The starting design is a 123-residue nanobody that rests all three CDR loops, plus part of its framework, against endoribonuclease YbeY from Mycoplasmopsis pulmonis.

Target sequence: MNIINITNKSNFRFMYKKEFLKIMDIIQEKFNFKKRISVDLLITDNKEVRENNLLYRNVDKETDVLSFPFGDPDFFDHLDFIPLGSIIISHEKIVAQALEFNHSKKREFCYLFTHSLLHLLGYDHKEEDEEKIMNQYTKEIVEKLNIYR

Starting nanobody: QVQLVESGGGLVQPGGSLRLSCAASGFTIGRYTMTWVRQAPGKGPEWIATITMLGTIYYDDSTKGRFTISRDNAKNTLYLQMTSLKPEDTALYYCAKEKGRGFIGSSLDNYYRGPGTQVTVSS

Predicted starting complex, target first:
């Protein structure tokens, strides 16, 4: 069973742990991980995400999600699971985006979590071809969960 | 400027206890993934424990149950509480902070580290 360590620093009622674990199962299978995978997730607000975006990425802007892969995966080789990294999500930004794009909150959270996992695996949107691949994988994974608008 | 200074090492008998400290300056310790590593003479670095930027803790199996990583954000200090020490625990112990933007590094060269504190476990 894959592992997700959730810290919720907000008053938002986060109800998508089951969906996030299913996304992790699909990622585990798609990328042939032979062990359970693990992620850290912080659910917080726009202010904290903006502060982290400035601190770590030198960008003083709100964003929906930040991803931080672990620094040396070889340190974890003897564990019976693979820690992938940490993810920080702004519930305020995601809810606002759900309204703006006329998507359910569930769909928006699941889409961005999938996108974040791909970032932890080393995918990056700096190149147009990689961005298209990431968007395609994200769409496919979310559709496998029957999460549409 | 980032600086890490370890302390609390020393000579201890088998079965004994020590608490190592890693005093940080130039950054807020609670905002970064922090790691304890040890290195015995003639061996490569050996990972012991990590506390992530989000507070999740991972331990190496060989020290799990005997060593506890923690931090005190008010004192900007990382700790390693060691109990039931064995001669095999003899090593230079140091803490490490991830460099840069939290990207994956492939080695300890992607980390700031302190000079370490020596732990010697012998009769």
């Amino acid at each position: 069973m894959n592992i997700i360590n959730i810290t919720n620093k907000s008053n938002f009622r986060f109800m998508y742990k089951k969906e996030f674990l299913k996304i992790m199962d699909i990622i585990q299978e798609k990328f042939n991980f032979k062990k359970r995978i693990s992620v850290d997730l912080l659910i917080t607000d726009n202010k904290e995400v903006r502060e982290n975006n400035l601190l770590y990425r030198n960008v003083d802007k709100e964003t929906d999600v930040l991803s931080f892969p672990f620094g040396d995966p070889d340190f974890f080789d003897h564990l019976d699971f693979i820690p992938l990294g940490s993810i920080i999500i702004s519930h305020e930004k995601i809810v606002a985006q759900a309204l703006e794009f006329n998507h359910s909150k569930k769909r928006e959270f699941c889409y961005l979590f999938t996108h974040s996992l791909l970032h932890l695996l080393g995918y990056d949107h700096k190149e147009e071809d990689e961005e298209k691949i990431m968007n395609q994988y994200t769409k496919e994974i979310v559709e496998k969960l029957n999460i549409y608008r | 400027q980032v600086q890490l200074v370890e302390s609390g090492g020393g000579l201890v008998q088998p079965g004994g206890s020590l608490r190592l400290s890693c005093a940080a300056s130039g950054f807020t310790i609670g905002r970064y993934t922090m790691t304890w590593v040890r290195q015995a003479p003639g061996k490569g670095p050996e990972w012991i424990a990590t506390i992530t930027m989000l507070g999740t803790i991972y331990y190496d199996d060989s020290t799990k149950g005997r060593f506890t990583i923690s931090r005190d954000n008010a004192k900007n200090t990382l700790y390693l509480q060691m109990t039931s020490l064995k001669p095999e625990d003899t090593a230079l112990y140091y803490c490490a902070k991830e460099k840069g933007r939290g990207f994956i590094g492939s080695s300890l060269d992607n980390y700031y580290r302190g000079p370490g504190t020596q732990v010697t476990v012998s009769s």

Residues are numbered sequentially along each chain, without an antibody scheme. CDR1 meets the target's helical Leu55 and Tyr56, CDR2 covers the strands around target Asp40 and Ser86, and CDR3 and the framework meet a target loop carrying Phe75. All structures and outcomes here are computed, not measured.

## Candidate 1: positions 31, 32, 104 and 105

Binder Arg31 contacts target Asn52, Leu55 and Tyr56, and Tyr32 also leans on that tyrosine. Binder Ile104 and Gly105 only graze the target near Gly71. Could Arg31 to Lys, Tyr32 to Phe, Ile104 to Arg and Gly105 to Pro boost binding?

Yes, predicted binding improves slightly, making this the running best. Arg104 forms a salt bridge with target Glu130, Pro105 meets target Pro69, and Lys31 gives up the hydrogen bond to Asn52. The closer engagement of CDR3 may help, though no substitution is isolated.

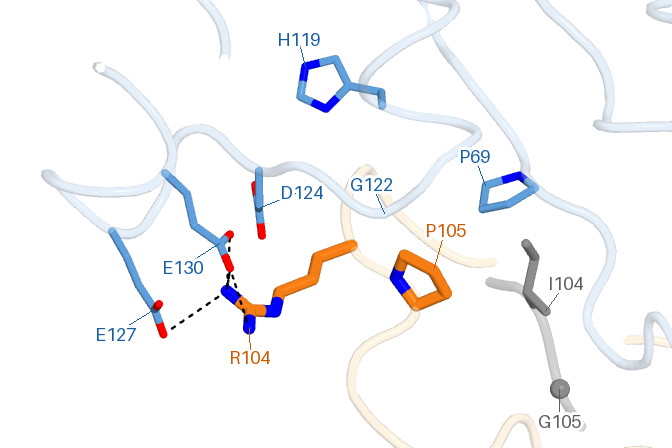
Ile104 to Arg and Gly105 to Pro near target Pro69, Asp124 and Glu130, with old side chains overlaid in gray, new ones orange and target residues blue. Each close-up shows one of several predicted models, with close polar atoms joined by dashes; the text counts only contacts that most of the models share.

## Candidate 2: positions 53 and 101

Binder Met53 lies against target Tyr56, Phe68 and Ser86, while Arg101 brushes target Arg57 and Phe68. Do Met53 to Leu and Arg101 to Pro leave affinity unchanged?

No, predicted affinity rises, and both carry forward. Pro101 nestles against target Tyr56, Arg57 and Phe68, while Leu53 keeps both aromatic contacts. A compact ring plausibly suits this aromatic patch better than a long, charged chain.

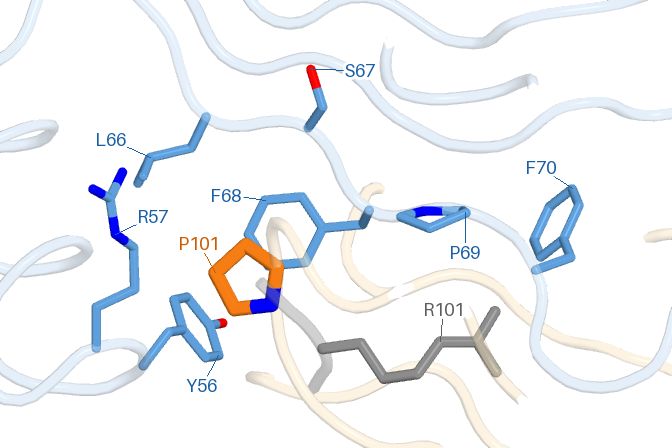
Arg101 to Pro beside target Tyr56, Arg57 and Phe68.

## Candidate 3: positions 100 and 103

In CDR3, Gly100 skims target Phe68 and Phe103 skims target Pro69. What is the verdict on Gly100 to Asp with Phe103 to Val?

The pair is predicted to be highly beneficial and joins the running best. Asp100 has no lasting target contact, and Val103 remains marginal. Binder Arg104 picks up target Pro69 but releases Gly122. These contacts do not explain so large a gain.

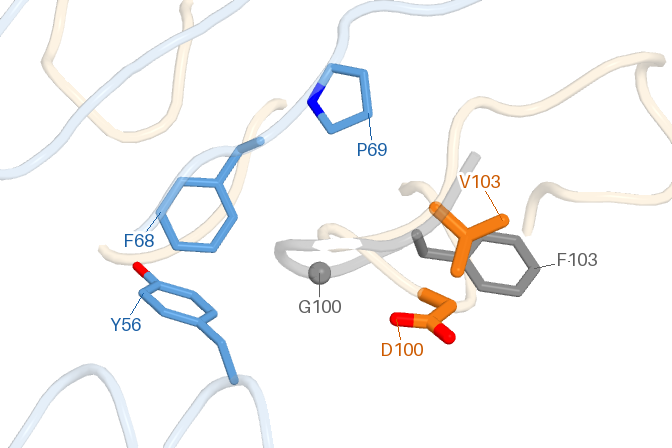
Gly100 to Asp and Phe103 to Val near target Tyr56, Phe68 and Pro69.

## Candidate 4: positions 58 and 106

Binder Tyr58 hydrogen-bonds to target Ser38 and presses on Phe70, Phe81 and Pro83. Binder Ser106 grazes target Asp72. Does a variant with Tyr58 to Leu and Ser106 to Thr gain or lose affinity?

Neither: modelled affinity is about level, and the running best stands. Leu58 keeps the nonpolar contacts without the hydrogen bond, suggesting that bond is dispensable. Thr106 finds no steady partner.

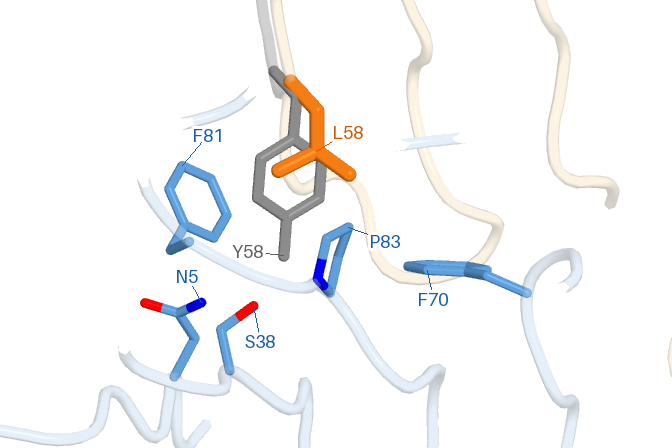
Tyr58 to Leu among target Ser38, Phe70, Phe81 and Pro83.

## Candidate 5: positions 54 and 56

In CDR2, Leu54 sits on target Asp40, Leu41, Leu42, Ser86 and Ile88, and Thr56 hydrogen-bonds to that aspartate. Could Leu54 to Met and Thr56 to Arg strengthen binding?

No, predicted binding weakens, so both are dropped. Arg56 makes a salt bridge with target Asp40, but binder Thr52 loses its hydrogen bond there, and Met54 misses target Leu41. Longer side chains may disturb a close fit, despite the attractive charge pair.

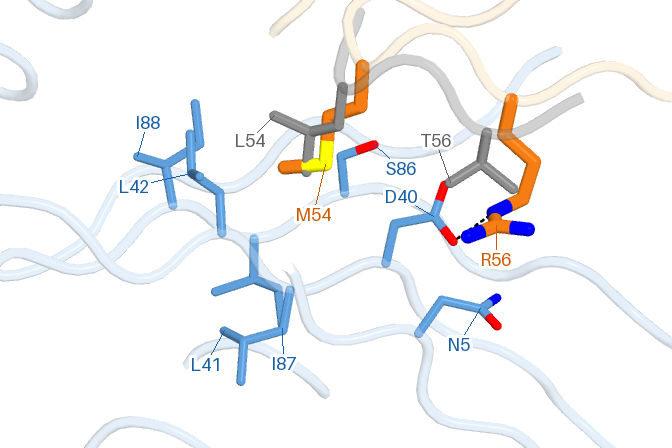
Leu54 to Met and Thr56 to Arg by target Asn5, Asp40 and Leu42.

## Candidate 6: positions 54 and 101

Binder Leu54 occupies that same strand surface, and Pro101 currently rests on target Tyr56. Do Leu54 to Phe and Pro101 to Trp leave affinity intact?

No, predicted affinity falls steeply, and neither is kept. No reliable pose emerges, so there are no new contacts to read. One or both aromatic side chains may be too bulky.

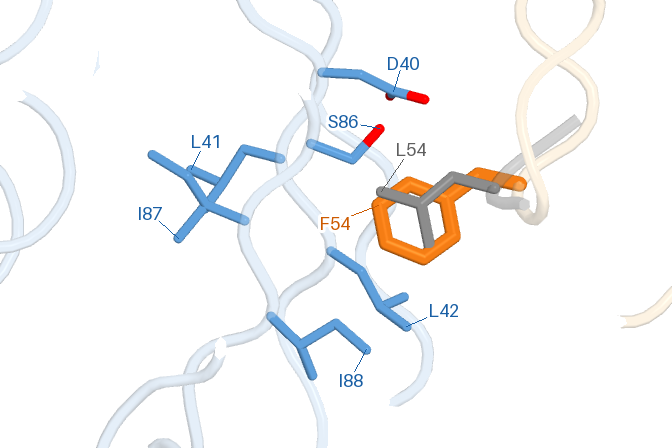
Leu54 to Phe with target Asp40, Leu42, Ser86 and Ile88.

## Candidate 7: positions 28, 58, 106 and 110

Binder Thr28 and Asn110 have no stable target contacts, while Tyr58 and Ser106 sit as before. What is the verdict on Thr28 to Pro, Tyr58 to Leu, Ser106 to Thr and Asn110 to Asp?

The prediction is slightly beneficial, and all four carry forward. Leu58 again covers target Phe70, Phe81 and Pro83. Comparison with candidate 4 points to Pro28, Asp110 or both, but neither holds the target, so the contacts leave the gain unexplained.

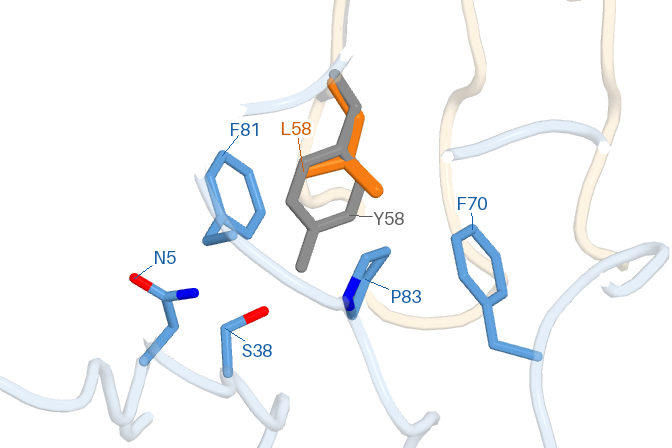
Tyr58 to Leu facing target Phe70, Phe81 and Pro83.

## Candidate 8: positions 32, 53, 101 and 104

Binder Phe32, Leu53 and Pro101 share the target patch around Leu55, Tyr56 and Phe68. Binder Arg104 now lies on target Pro69 and hydrogen-bonds to the backbone of Phe70 and Leu120. Is affinity gained or lost with Phe32 to Tyr, Leu53 to Met, Pro101 to Ile and Arg104 to Pro?

Computed affinity drops, and the set is discarded. The first three retain most of their packing, although Tyr32 misses target Leu55. Pro104 still meets target Pro69 but cannot donate hydrogen bonds, one plausible cost among several changes.

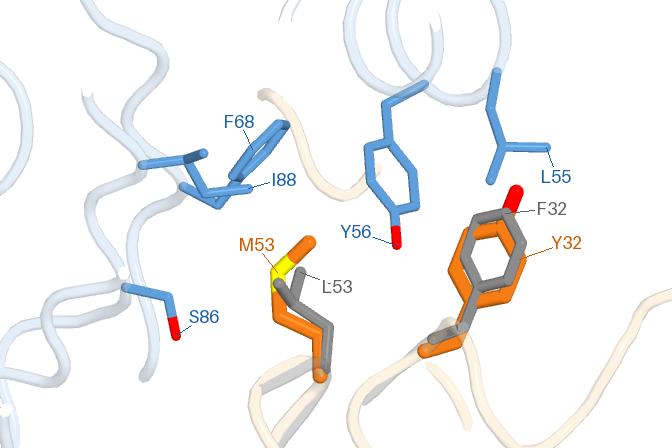
Leu53 to Met and Phe32 to Tyr around target Leu55, Tyr56 and Phe68.

## Candidate 9: positions 31 and 104

Binder Lys31 contacts target Leu55 and Tyr56, while Arg104 holds the target backbone. Could restoring the starting residues, Lys31 to Arg and Arg104 to Ile, boost binding?

No, binding is expected to weaken, and the running best stays. Arg31 regains its hydrogen bond to target Asn52, while Ile104 touches target Pro69 and Gly71 without the backbone bonds. That loss seems the likelier cause.

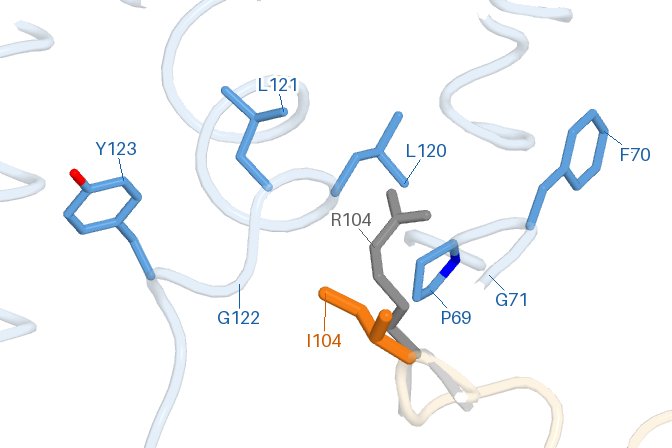
Arg104 to Ile near target Pro69, Phe70, Gly71 and Leu120.

## Candidate 10: positions 29 and 53

Binder Ile29 has no regular target partner, and Leu53 meets target Tyr56, Phe68 and Ser86. Does affinity survive Ile29 to Val and Leu53 to Met?

Yes, predicted affinity is about the same, though neither is adopted. Val29 stays off the interface, and Met53 reaches the same residues as leucine. Either side chain seems acceptable at 53, which hints that Pro101 mattered more in candidate 2.

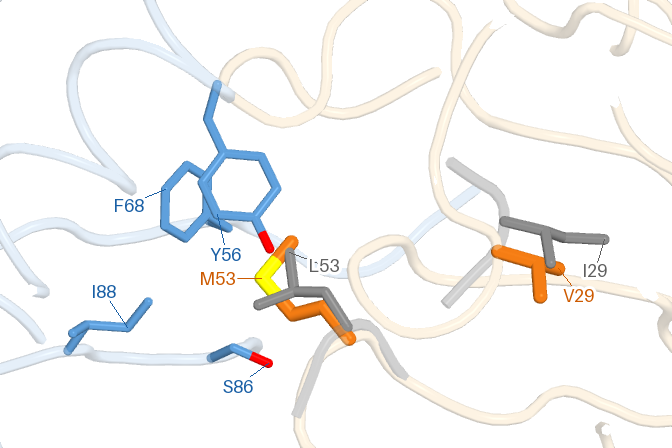
Leu53 to Met and Ile29 to Val, shown with target Tyr56, Phe68 and Ser86.

## Candidate 11: positions 52 and 104

Binder Thr52 hydrogen-bonds to target Asp40 and touches Phe70, whose backbone binder Arg104 holds. Do Thr52 to Asn and Arg104 to Tyr raise or lower affinity?

Neither: computed affinity hardly moves, and the running best is unchanged. Asn52 bonds to target Asp40 and Ser86, while Tyr104 spreads across target Pro69, Pro73 and Leu120 through Gly122. Broad packing, or the added bond from Asn52, may offset the loss of arginine's hydrogen bonds.

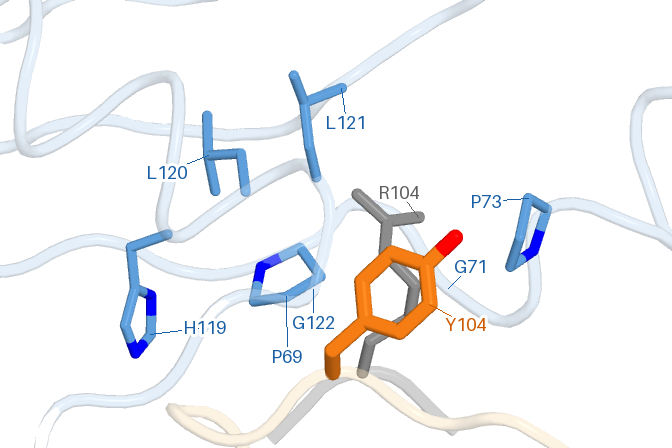
Arg104 to Tyr among target Pro69, Pro73, Leu120 and Leu121.

## Candidate 12: positions 30, 53, 98 and 104

Binder Gly30 has no consistent contact, and Glu98 skims target Pro69 through Gly71. Binder Leu53 and Arg104 sit as above. What is the verdict on Gly30 to Asn, Leu53 to Met, Glu98 to Pro and Arg104 to Ile?

The set is predicted to be severely detrimental and is rejected. Met53 preserves its packing, and Ile104 again lacks the backbone bonds. Neither Asn30 nor Pro98 engages the target, but removing a glycine or adding a proline might distort the binder's loops.

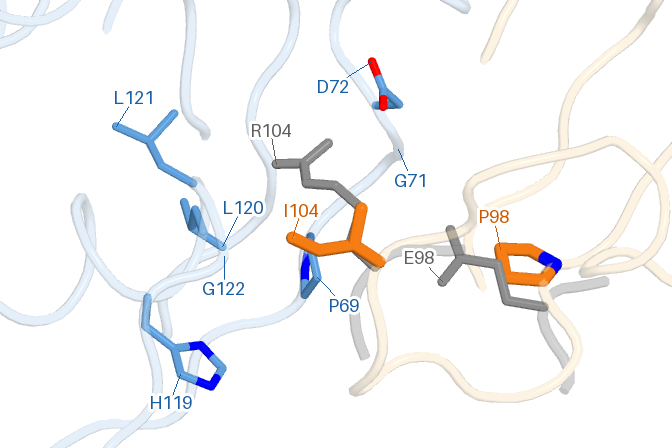
Arg104 to Ile and Glu98 to Pro near target Pro69, Gly71 and Leu120.

## Candidate 13: positions 104 and 105

Beside binder Arg104 and its backbone bonds, Pro105 rests on target Gly71. Could Arg104 to Val and Pro105 to Asn improve binding?

No, modelled binding slips slightly, and the pair is left behind. Val104 touches target Pro69 and Gly71, while Asn105 only brushes the loop. As with isoleucine, a small nonpolar residue probably replaces too little of what arginine supplies.

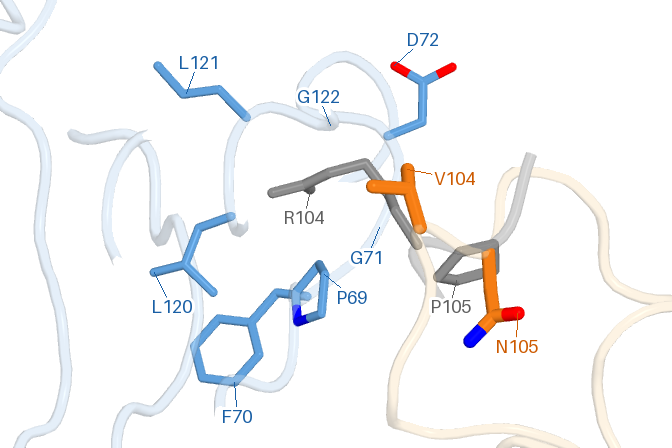
Arg104 to Val and Pro105 to Asn by target Pro69, Gly71 and Asp72.

## Candidate 14: positions 53 and 108

Binder Leu53 lies against target Tyr56, Phe68 and Ser86, and Leu108 against target Phe75. Do Leu53 to Tyr and Leu108 to Lys preserve affinity?

No, predicted affinity drops sharply, and neither is retained. Tyr53 reaches target Ile88, but binder Leu54 loses target Leu41, Ser86 and Ile88, and Lys108 leaves Phe75. Crowding in CDR2 and the lost hydrophobic contact could both contribute.

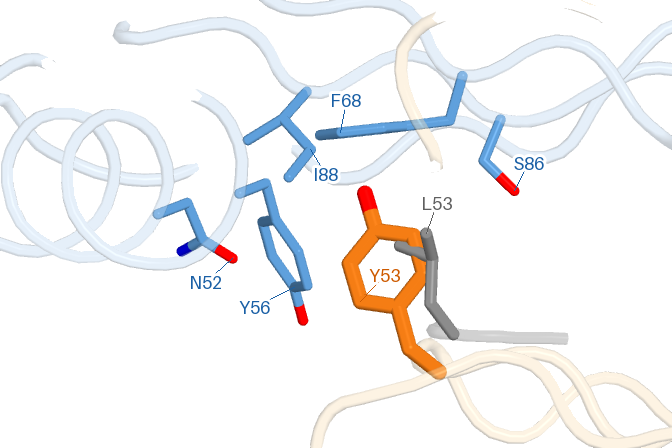
Leu53 to Tyr among target Tyr56, Phe68, Ser86 and Ile88.

## What this target wants

The overall best is candidate 7, which combines its substitutions with those of candidates 1 to 3. It has a confidently modelled interface and is predicted to bind far better than the start.

Final nanobody: QVQLVESGGGLVQPGGSLRLSCAASGFPIGKFTMTWVRQAPGKGPEWIATITLLGTILYDDSTKGRFTISRDNAKNTLYLQMTSLKPEDTALYYCAKEKDPGVRPTSLDDYYRGPGTQVTVSS

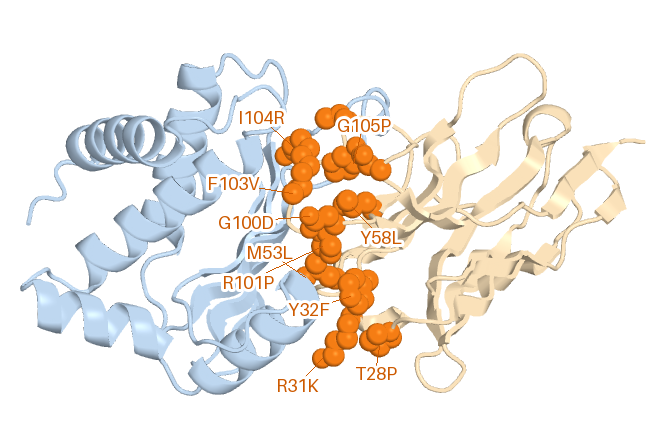
The final complex, with the target pale blue, the binder pale orange and side chains that differ from the start as orange spheres.

The predictions favor a close-fitting CDR2, with small hydrogen-bond donors at 52 and 56 for target Asp40, leucine or methionine at 53, leucine at 54, and leucine or tyrosine at 58. Binder Lys31, Phe32 and Pro101 cover the patch around target Tyr56 and Phe68. Binder Trp47, Leu108 and Tyr111 offer hydrophobic surface to target Phe75, while Asp60 bonds to target His78.

At binder position 104, they favor a side chain with reach: arginine for hydrogen bonds, or perhaps tyrosine for broad packing. Binder Asp100 and Val103 are worth keeping together despite their scant contacts.

They disfavor designs with bulky aromatics at binder positions 53, 54 or 101, arginine at 56, proline at 98, lysine at 108, or small nonpolar residues at 104. Each of these arrives alongside other substitutions, so the individual warnings remain inferences.